The target was the 30S ribosomal protein S6 of Candidatus Nasuia deltocephalinicola, a component of the small ribosomal subunit. The site was a helical surface where aromatic and aliphatic side chains lay among asparagines and a serine.

Target sequence: MFKIYDLIIIYKFRKKYNFFNFILFLKNIIIYNNCIILNIENWGVLPFYYKIKGFKKGLFLLLKLKIDFSFLKILINYLKSNIFILRYFLTKIKKINYFINFFCLKKIKKKNVVKK

Starting nanobody (VHH): EVQLVESGGGLVQPGGSLRLSCAASGRSLAFSISAWYRQAPGKGRELVAGILYDGDTKYADSVKGRFTISRDNAKNTLYLQMNSLRPEDTAVYYCVAKRASPDDYDFDFDDDNAYWGQGTLVTVSS

Here is the predicted structure of the unmutated complex.
Amino acid sequence: MFKIYDLIIIYKFRKKYNFFNFILFLKNIIIYNNCIILNIENWGVLPFYYKIKGFKKGLFLLLKLKIDFSFLKILINYLKSNIFILRYFLTKIKKINYFINFFCLKKIKKKNVVKK
Amino acid sequence: EVQLVESGGGLVQPGGSLRLSCAASGRSLAFSISAWYRQAPGKGRELVAGILYDGDTKYADSVKGRFTISRDNAKNTLYLQMNSLRPEDTAVYYCVAKRASPDDYDFDFDDDNAYWGQGTLVTVSS
């Protein structure tokens, strides 16, 4: 059964890491597994209030997914084991402002922030 | 612990068909680069068919049009459908996988990050 989730991925920010290739890699796997990306937002580099695994900032990727639970579990296991991912947040969606309570971010008003 | 277990080998007449299966455990094939290799008696191991995480495939010239690689990520299983079999297809067939990464699109499995099955024998006799 397919359900809608918001997934926030915080990726290590280092010059050698190709974040765009990671986005394409993840997109292709999700699509190949018959899941739907309803929205994808590259928020770029954002600073943290405190260090996460030694990093003061990270690359933020936001995904709204229509995804079945069995593949979602596979995706989450991949995210847990990926050494380039600092954190991820998963929220089942009704209608949600899912950026409100992430203490790892500086005070940024996410509801009205659109960054390219 | 990652394990790959092949099945479906056996004896078949020329022109026949077989379907090989490779059941994976300990890691999802959805985020893997996977392939079938084969080794005939007295010969080196050669790539038969490979499949990337996004479904792109590659085949050895000798099997194009006859063999089809596929992957069922829900069952965590890799398949090789072998049609129009020839005596020269006789070999031990091995399933192999490695963790996919954004920058890795090849079917080179020579390092310690690859996981190999024990193999299944296919014999095509006239």
């Amino acid at each position: 059964m397919f359900k809608i989730y918001d997934l926030i991925i915080i990726y290590k920010f280092r010059k050698k890491y190709n974040f765009f290739n990671f986005i394409l890699f993840l997109k292709n796997i999700i699509i190949y597994n018959n899941c739907i990306i309803l929205n994808i937002e590259n928020w770029g580099v954002l600073p943290f209030y405190y260090k996460i695994k030694g990093f003061k900032k990270g690359l933020f990727l936001l995904l709204k997914l229509k995804i079945d639970f069995s593949f979602l579990k596979i995706l989450i296991n991949y995210l847990k084991s990926n050494i380039f991912i600092l954190r991820y947040f998963l929220t089942k969606i009704k209608k949600i402002n899912y950026f409100i309570n992430f203490f790892c971010l500086k005070k940024i008003k996410k509801k009205n922030v659109v960054k390219k | 612990e990652v394990q790959l277990v092949e099945s479906g080998g056996g004896l078949v007449q020329p022109g026949g068909s077989l379907r090989l299966s490779c059941a994976a455990s300990g890691r999802s094939l959805a985020f893997s680069i996977s392939a079938w290799y084969r080794q005939a008696p007295g010969k080196g191991r050669e790539l038969v068919a490979g499949i990337l995480y996004d479904g792109d495939t590659k085949y050895a010239d000798s099997v194009k049009g006859r063999f089809t690689i596929s992957r069922d990520n829900a069952k965590n299983t890799l398949y090789l459908q072998m049609n129009s079999l020839r005596p020269e297809d006789t070999a031990v067939y091995y399933c192999v996988a490695k963790r996919a990464s954004p920058d890795d699109y090849d079917f080179d499995f020579d390092d310690d990050n690859a996981y190999w099955g024990q193999g299944t024998l296919v014999t095509v006799s006239s």

All structures and binding outcomes here were predictions, with no experimental measurements behind them. Residues were numbered sequentially along each chain, not by an antibody scheme.

In the starting model, the binder's CDR1 residue Phe31 rested against target Phe25, Ile29, Phe71, Ile74, Leu75 and Tyr78. Tyr53 in CDR2 and Ala100 and Pro102 in CDR3 also met target Phe25. Binder Asn73 and Asp103 formed hydrogen bonds to target Asn33 and Asn21, respectively. Each round mutated the running best binder, initially this design.

Round 1 made Arg99→Tyr in CDR3, which was predicted to diminish binding. The arginine had only grazed target Ser81, and the variant could not be placed reliably on the target. A rigid ring may have fitted less easily than a flexible, charged chain.

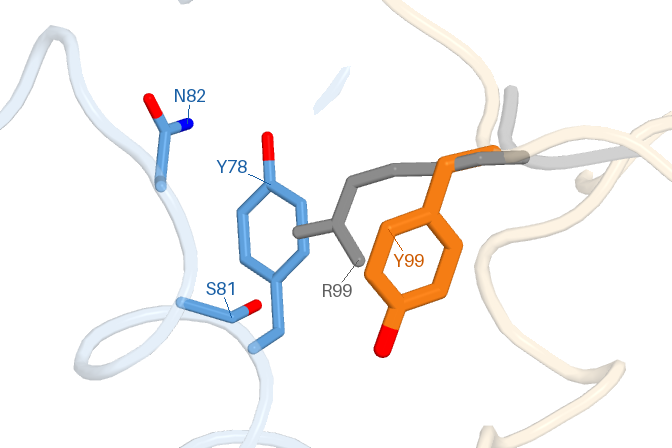
Arg99→Tyr near target Tyr78, Ser81 and Asn82, with the old side chain gray, the new one orange and target residues blue. Here and below, any dashes link polar atoms that lie close in one sampled model; the text counts only contacts that most of the models share.

Round 2 paired Asp54→Arg in CDR2 with Ser101→Asp in CDR3, and predicted affinity decreased. Asp54 had lightly touched target Asn28 and Tyr32, as Ser101 had target Phe25. No dependable binding geometry emerged, and the effects of the two mutations could not be separated.

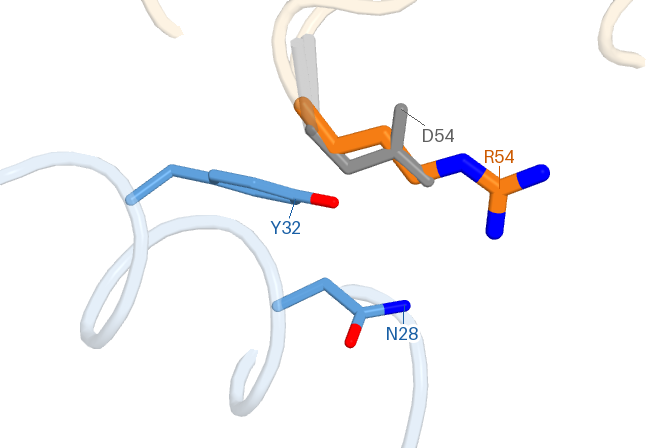
Asp54→Arg beside target Asn28 and Tyr32.

In round 3, Ser32→Thr in CDR1 left predicted affinity about the same. Neither side chain kept a lasting contact with the target, so the extra methyl group apparently had little to act on. Serine was retained.

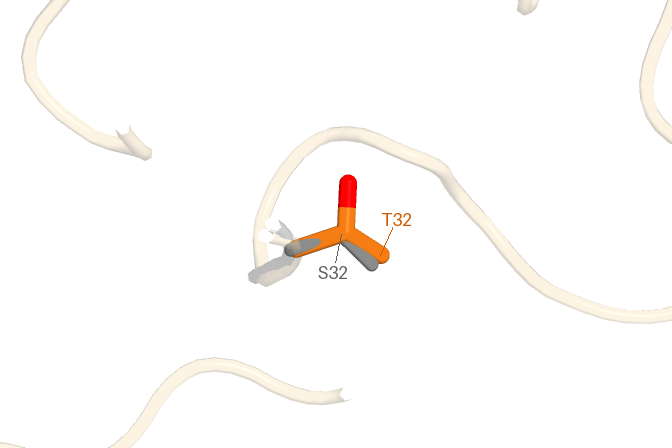
Ser32→Thr, with no target residue close enough to draw.

Round 4 combined Leu52→Asn and Asp56→Lys in CDR2 and was predicted to boost binding. Neither position engaged the target steadily before or after, so direct contacts did not explain the gain. The variant became the running best.

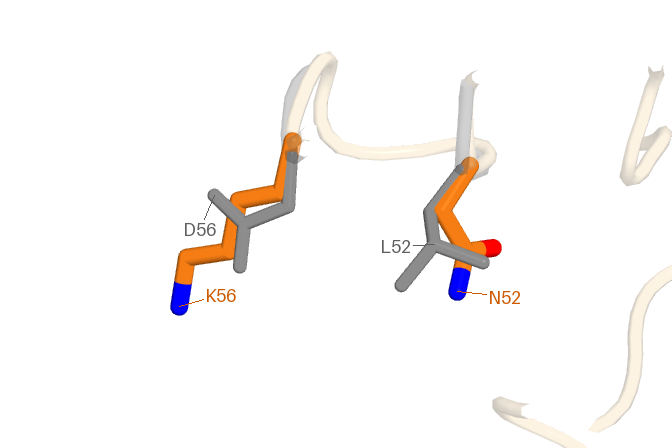
Leu52→Asn and Asp56→Lys, with no target residue nearby.

Round 5 introduced Asp54→Asn and Lys56→Glu in CDR2, giving what was expected to be a much weaker binder. The mutations removed a negative charge beside target Asn28 and Tyr32 and reversed the charge at binder position 56, which had lacked a stable partner. The modelled complex was too uncertain to show which mattered more.

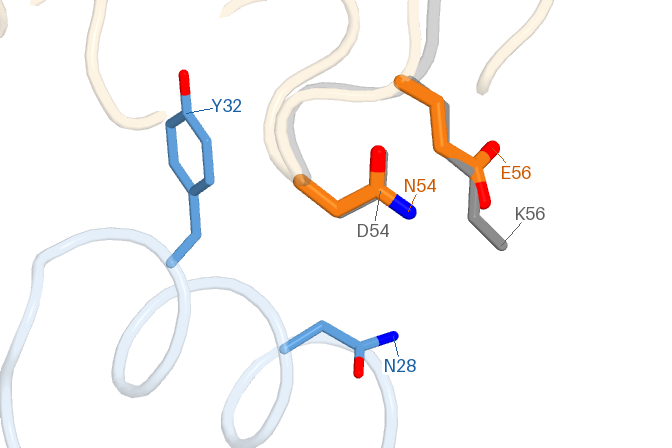
Asp54→Asn and Lys56→Glu, with target Asn28 and Tyr32.

With Ile33→Thr in CDR1 and Asp106→Ser in CDR3, the round 6 design was predicted to bind more tightly. Old and new residues alike made no persistent target contact. An effect on loop shape or overall charge was possible, though the contacts offered no explanation. Both mutations were carried forward.

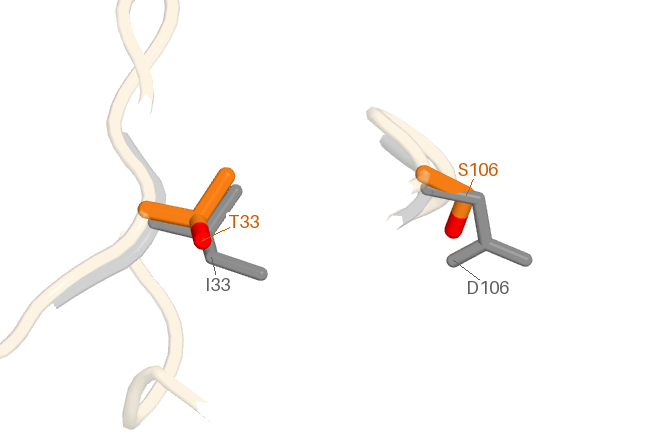
Ile33→Thr and Asp106→Ser, with no target residue in range.

Round 7 made Ser101→Asp and Asp110→Ser in CDR3, and predicted affinity increased. Position 101 still only brushed target Phe25, and position 110 stayed out of steady contact. However, binder Asp103 now leaned on target Tyr17 and regained the hydrogen bond to target Asn21 seen at the start. Moving a negative charge along the loop may have seated it better. Both mutations joined the running best.

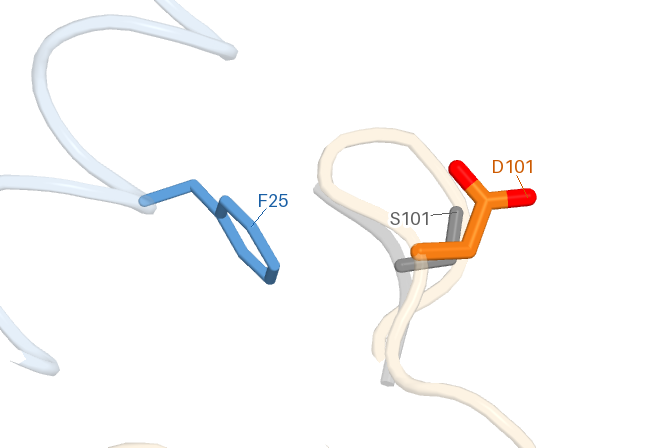
Ser101→Asp beside target Phe25.

Round 8 brought together Asp54→Leu in CDR2 and Asp103→Asn in CDR3, a pair predicted to diminish binding sharply. Asp103 had contacted target Tyr17 and Asn21, while Asp54 had skimmed target Asn28 and Tyr32. The variant had no trustworthy placement. An amide generally accepts hydrogen bonds less strongly than a carboxylate, which may have mattered at target Asn21, but either mutation could have been responsible.

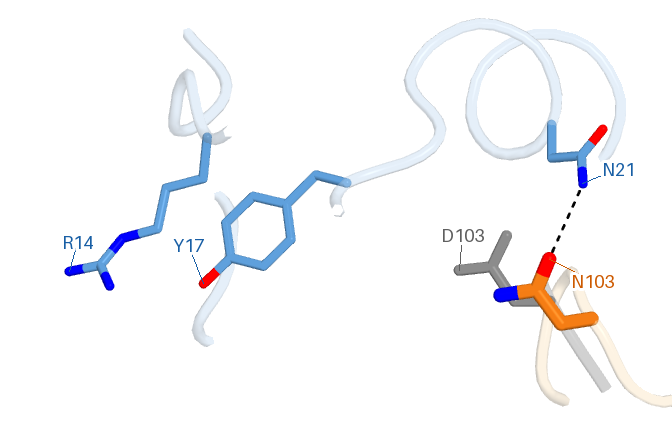
Asp103→Asn with target Arg14, Tyr17 and Asn21.

In round 9, the design with Gly55→Ala in CDR2 and Arg99→Ser in CDR3 was predicted to bind far more weakly. Alanine made fuller contact with target Tyr32 than glycine had. Arg99, however, had by then formed a hydrogen bond to target Ser81, which the short serine lost. That loss was a plausible cause, although giving up glycine's backbone freedom could also have contributed.

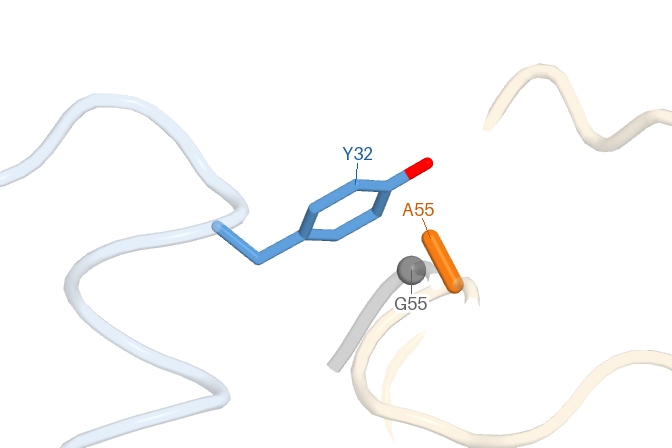
Gly55→Ala beside target Tyr32.

Round 10 tested Asp103→Thr alone in CDR3, and predicted affinity decreased steeply. Threonine kept only a glancing contact with target Asn21, losing both the hydrogen bond and the contact with target Tyr17. Binder Phe31 also parted from target Leu26, and binder Pro102 from target Phe22. The carboxylate thus seemed to help position the wider interface in a way that a branched alcohol could not.

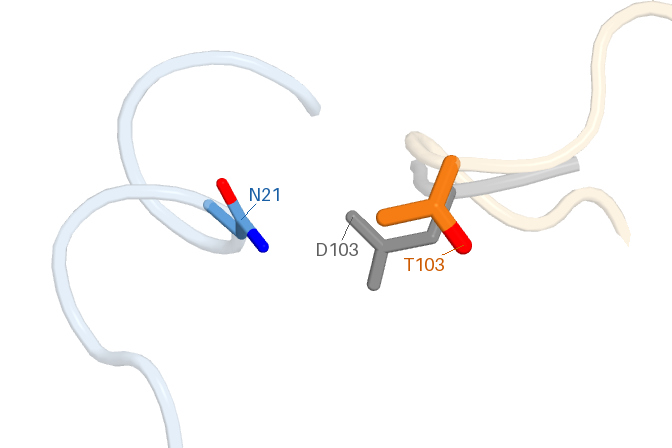
Asp103→Thr near target Asn21, with the old binder laid onto the new pose.

Round 11 made Phe31→Leu in CDR1, and the variant was expected to be a far weaker binder. The ring had been nestled among target Phe25, Leu26, Ile29, Phe71, Ile74, Leu75 and Tyr78, and with leucine no convincing complex formed. Hydrophobicity alone appeared insufficient, probably because this patch needed the size and flat face of an aromatic ring.

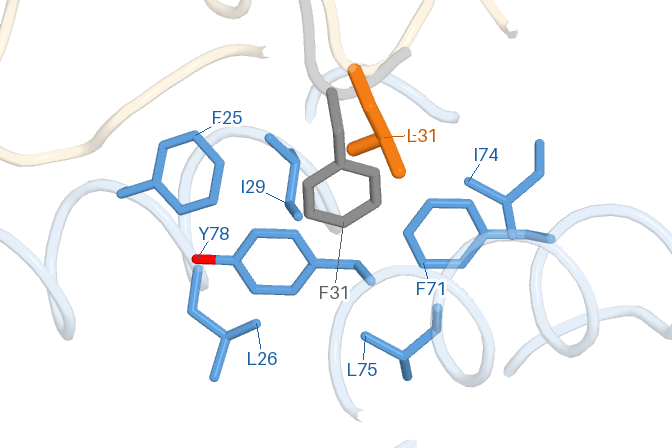
Phe31→Leu among target Phe25, Leu26, Ile29, Phe71, Ile74, Leu75 and Tyr78.

Round 12 combined Gly55→Gln in CDR2 with Ala100→Phe in CDR3 and was predicted to diminish binding greatly. Gly55 had lain at the edge of target Tyr32, and Ala100 directly against target Phe25. Both replacements added bulk close to target rings, so crowding was a reasonable inference, but the variant's position was too uncertain to confirm it.

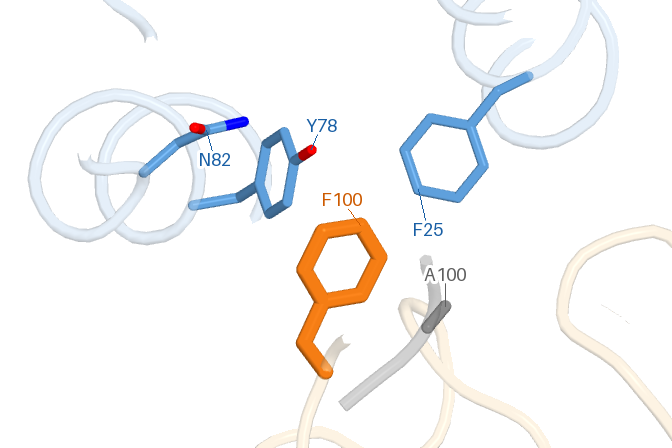
Ala100→Phe with target Phe25, Tyr78 and Asn82, the variant laid onto the earlier design's pose.

After Tyr105→Asp in CDR3, the round 13 design was predicted to bind much more weakly. Neither residue held a target contact, yet binder Asp103 no longer rested on target Tyr17. The tyrosine may have supported the loop's shape, or another negative charge may have disturbed an already acidic loop.

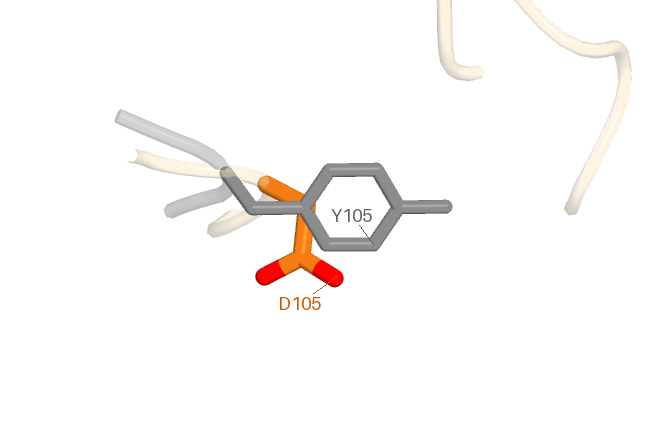
Tyr105→Asp, with no target residue near enough to show.

Round 14 made Asp54→Asn in CDR2 and the reversion Ser110→Asp in CDR3, and predicted affinity decreased markedly. Asp54 had made only faint contact with target Asn28 and Tyr32, Ser110 had made none that lasted, and the variant could not be placed with confidence. Every replacement of Asp54 had coincided with a predicted loss, suggesting a role for its charge, but none had been made alone.

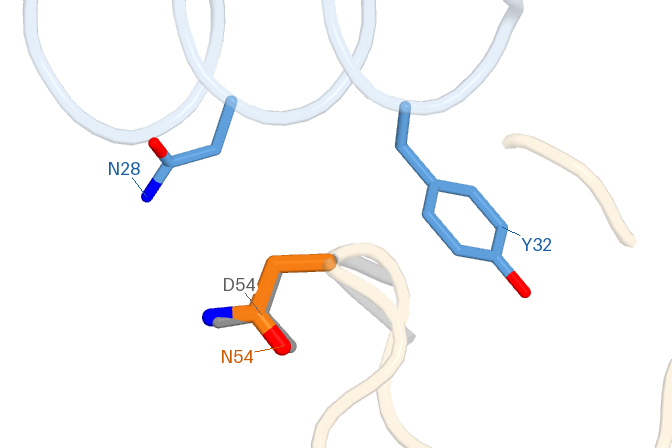
Asp54→Asn beside target Asn28 and Tyr32.

In round 15, Ala30→Val in CDR1 was predicted to boost binding. Alanine had only just reached target Ile29, Asn33, Phe71 and Ile74, whereas valine sat firmly against Asn33 and Ile74. Its extra methyl groups probably filled spare room, apparently outweighing the contacts lost between binder Phe31 and target Phe71 and between binder Asp103 and target Tyr17. This became the running best.

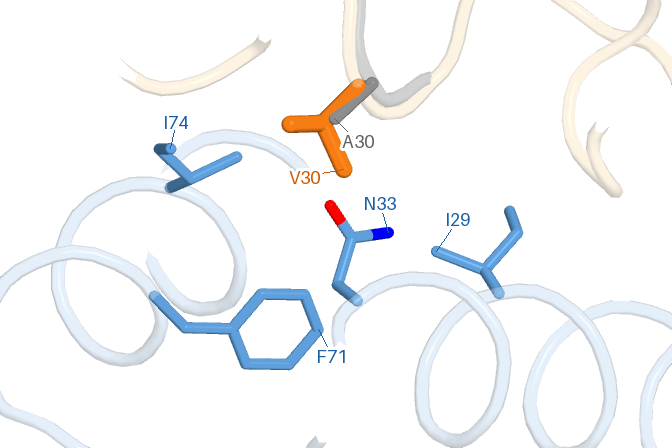
Ala30→Val with target Ile29, Asn33, Phe71 and Ile74.

Round 16 paired Arg99→Tyr with Asp101→Glu in CDR3, and the result was expected to be a much weaker binder. Tyrosine lay against target Tyr78 and Ser81 but gave up the hydrogen bond to Ser81. Glutamate lost the light touch on target Phe25, and binder Pro102 separated from target Phe22. Together with round 1, this suggested that tyrosine was a poor substitute for Arg99, though the glutamate may have added to the loss.

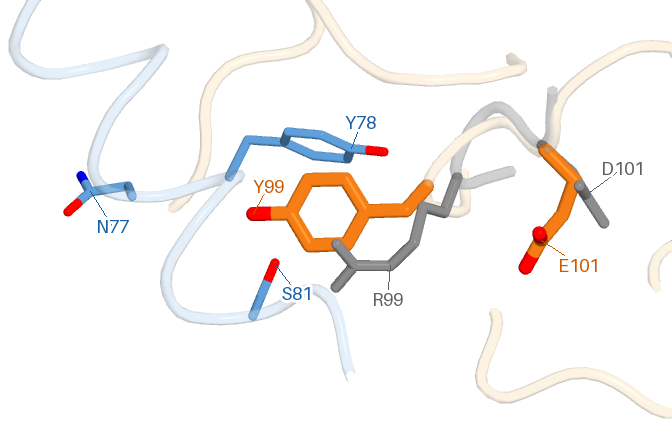
Arg99→Tyr and Asp101→Glu, with target Asn77, Tyr78 and Ser81.

The best design overall came from round 15 and was predicted to bind far more tightly than the starting nanobody, with a confidently modelled interface. It carried Ala30→Val, Ile33→Thr, Leu52→Asn, Asp56→Lys, Ser101→Asp, Asp106→Ser and Asp110→Ser.

Final sequence: EVQLVESGGGLVQPGGSLRLSCAASGRSLVFSTSAWYRQAPGKGRELVAGINYDGKTKYADSVKGRFTISRDNAKNTLYLQMNSLRPEDTAVYYCVAKRADPDDYSFDFSDDNAYWGQGTLVTVSS

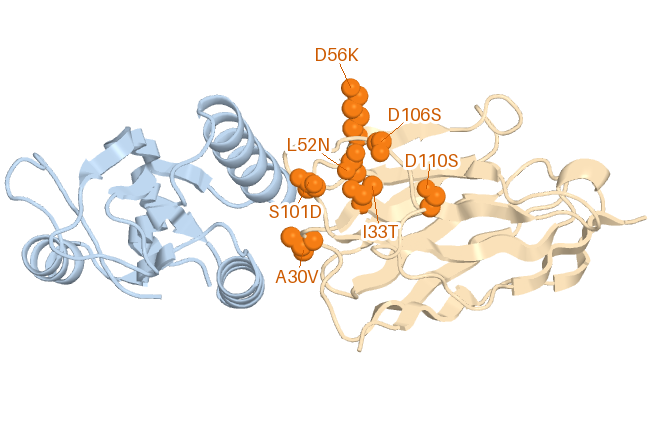
The whole final complex, with the target pale blue, the binder pale orange and side chains that differ from the start as orange spheres.

The predictions favored a hydrophobic center built on the binder's aromatic Phe31, with the branched Val30 and the small Ser28 against target Ile74. Binder Tyr53, the compact Ala100 and Pro102 gathered around target Phe25. Hydrogen bonds bordered this center, from the binder's Asp103 carboxylate to target Asn21, its long Arg99 to target Ser81 and its framework Asn73 to target Asn33.

The predictions disfavored leucine at binder position 31, tyrosine at 99, threonine at 103 and aspartate at 105, even though that last position made no steady contact. On the less certain evidence of paired mutations, they also favored keeping Asp54, retaining the polar substitutions outside the direct interface, and avoiding a short side chain at 99 or added bulk at Gly55 and Ala100.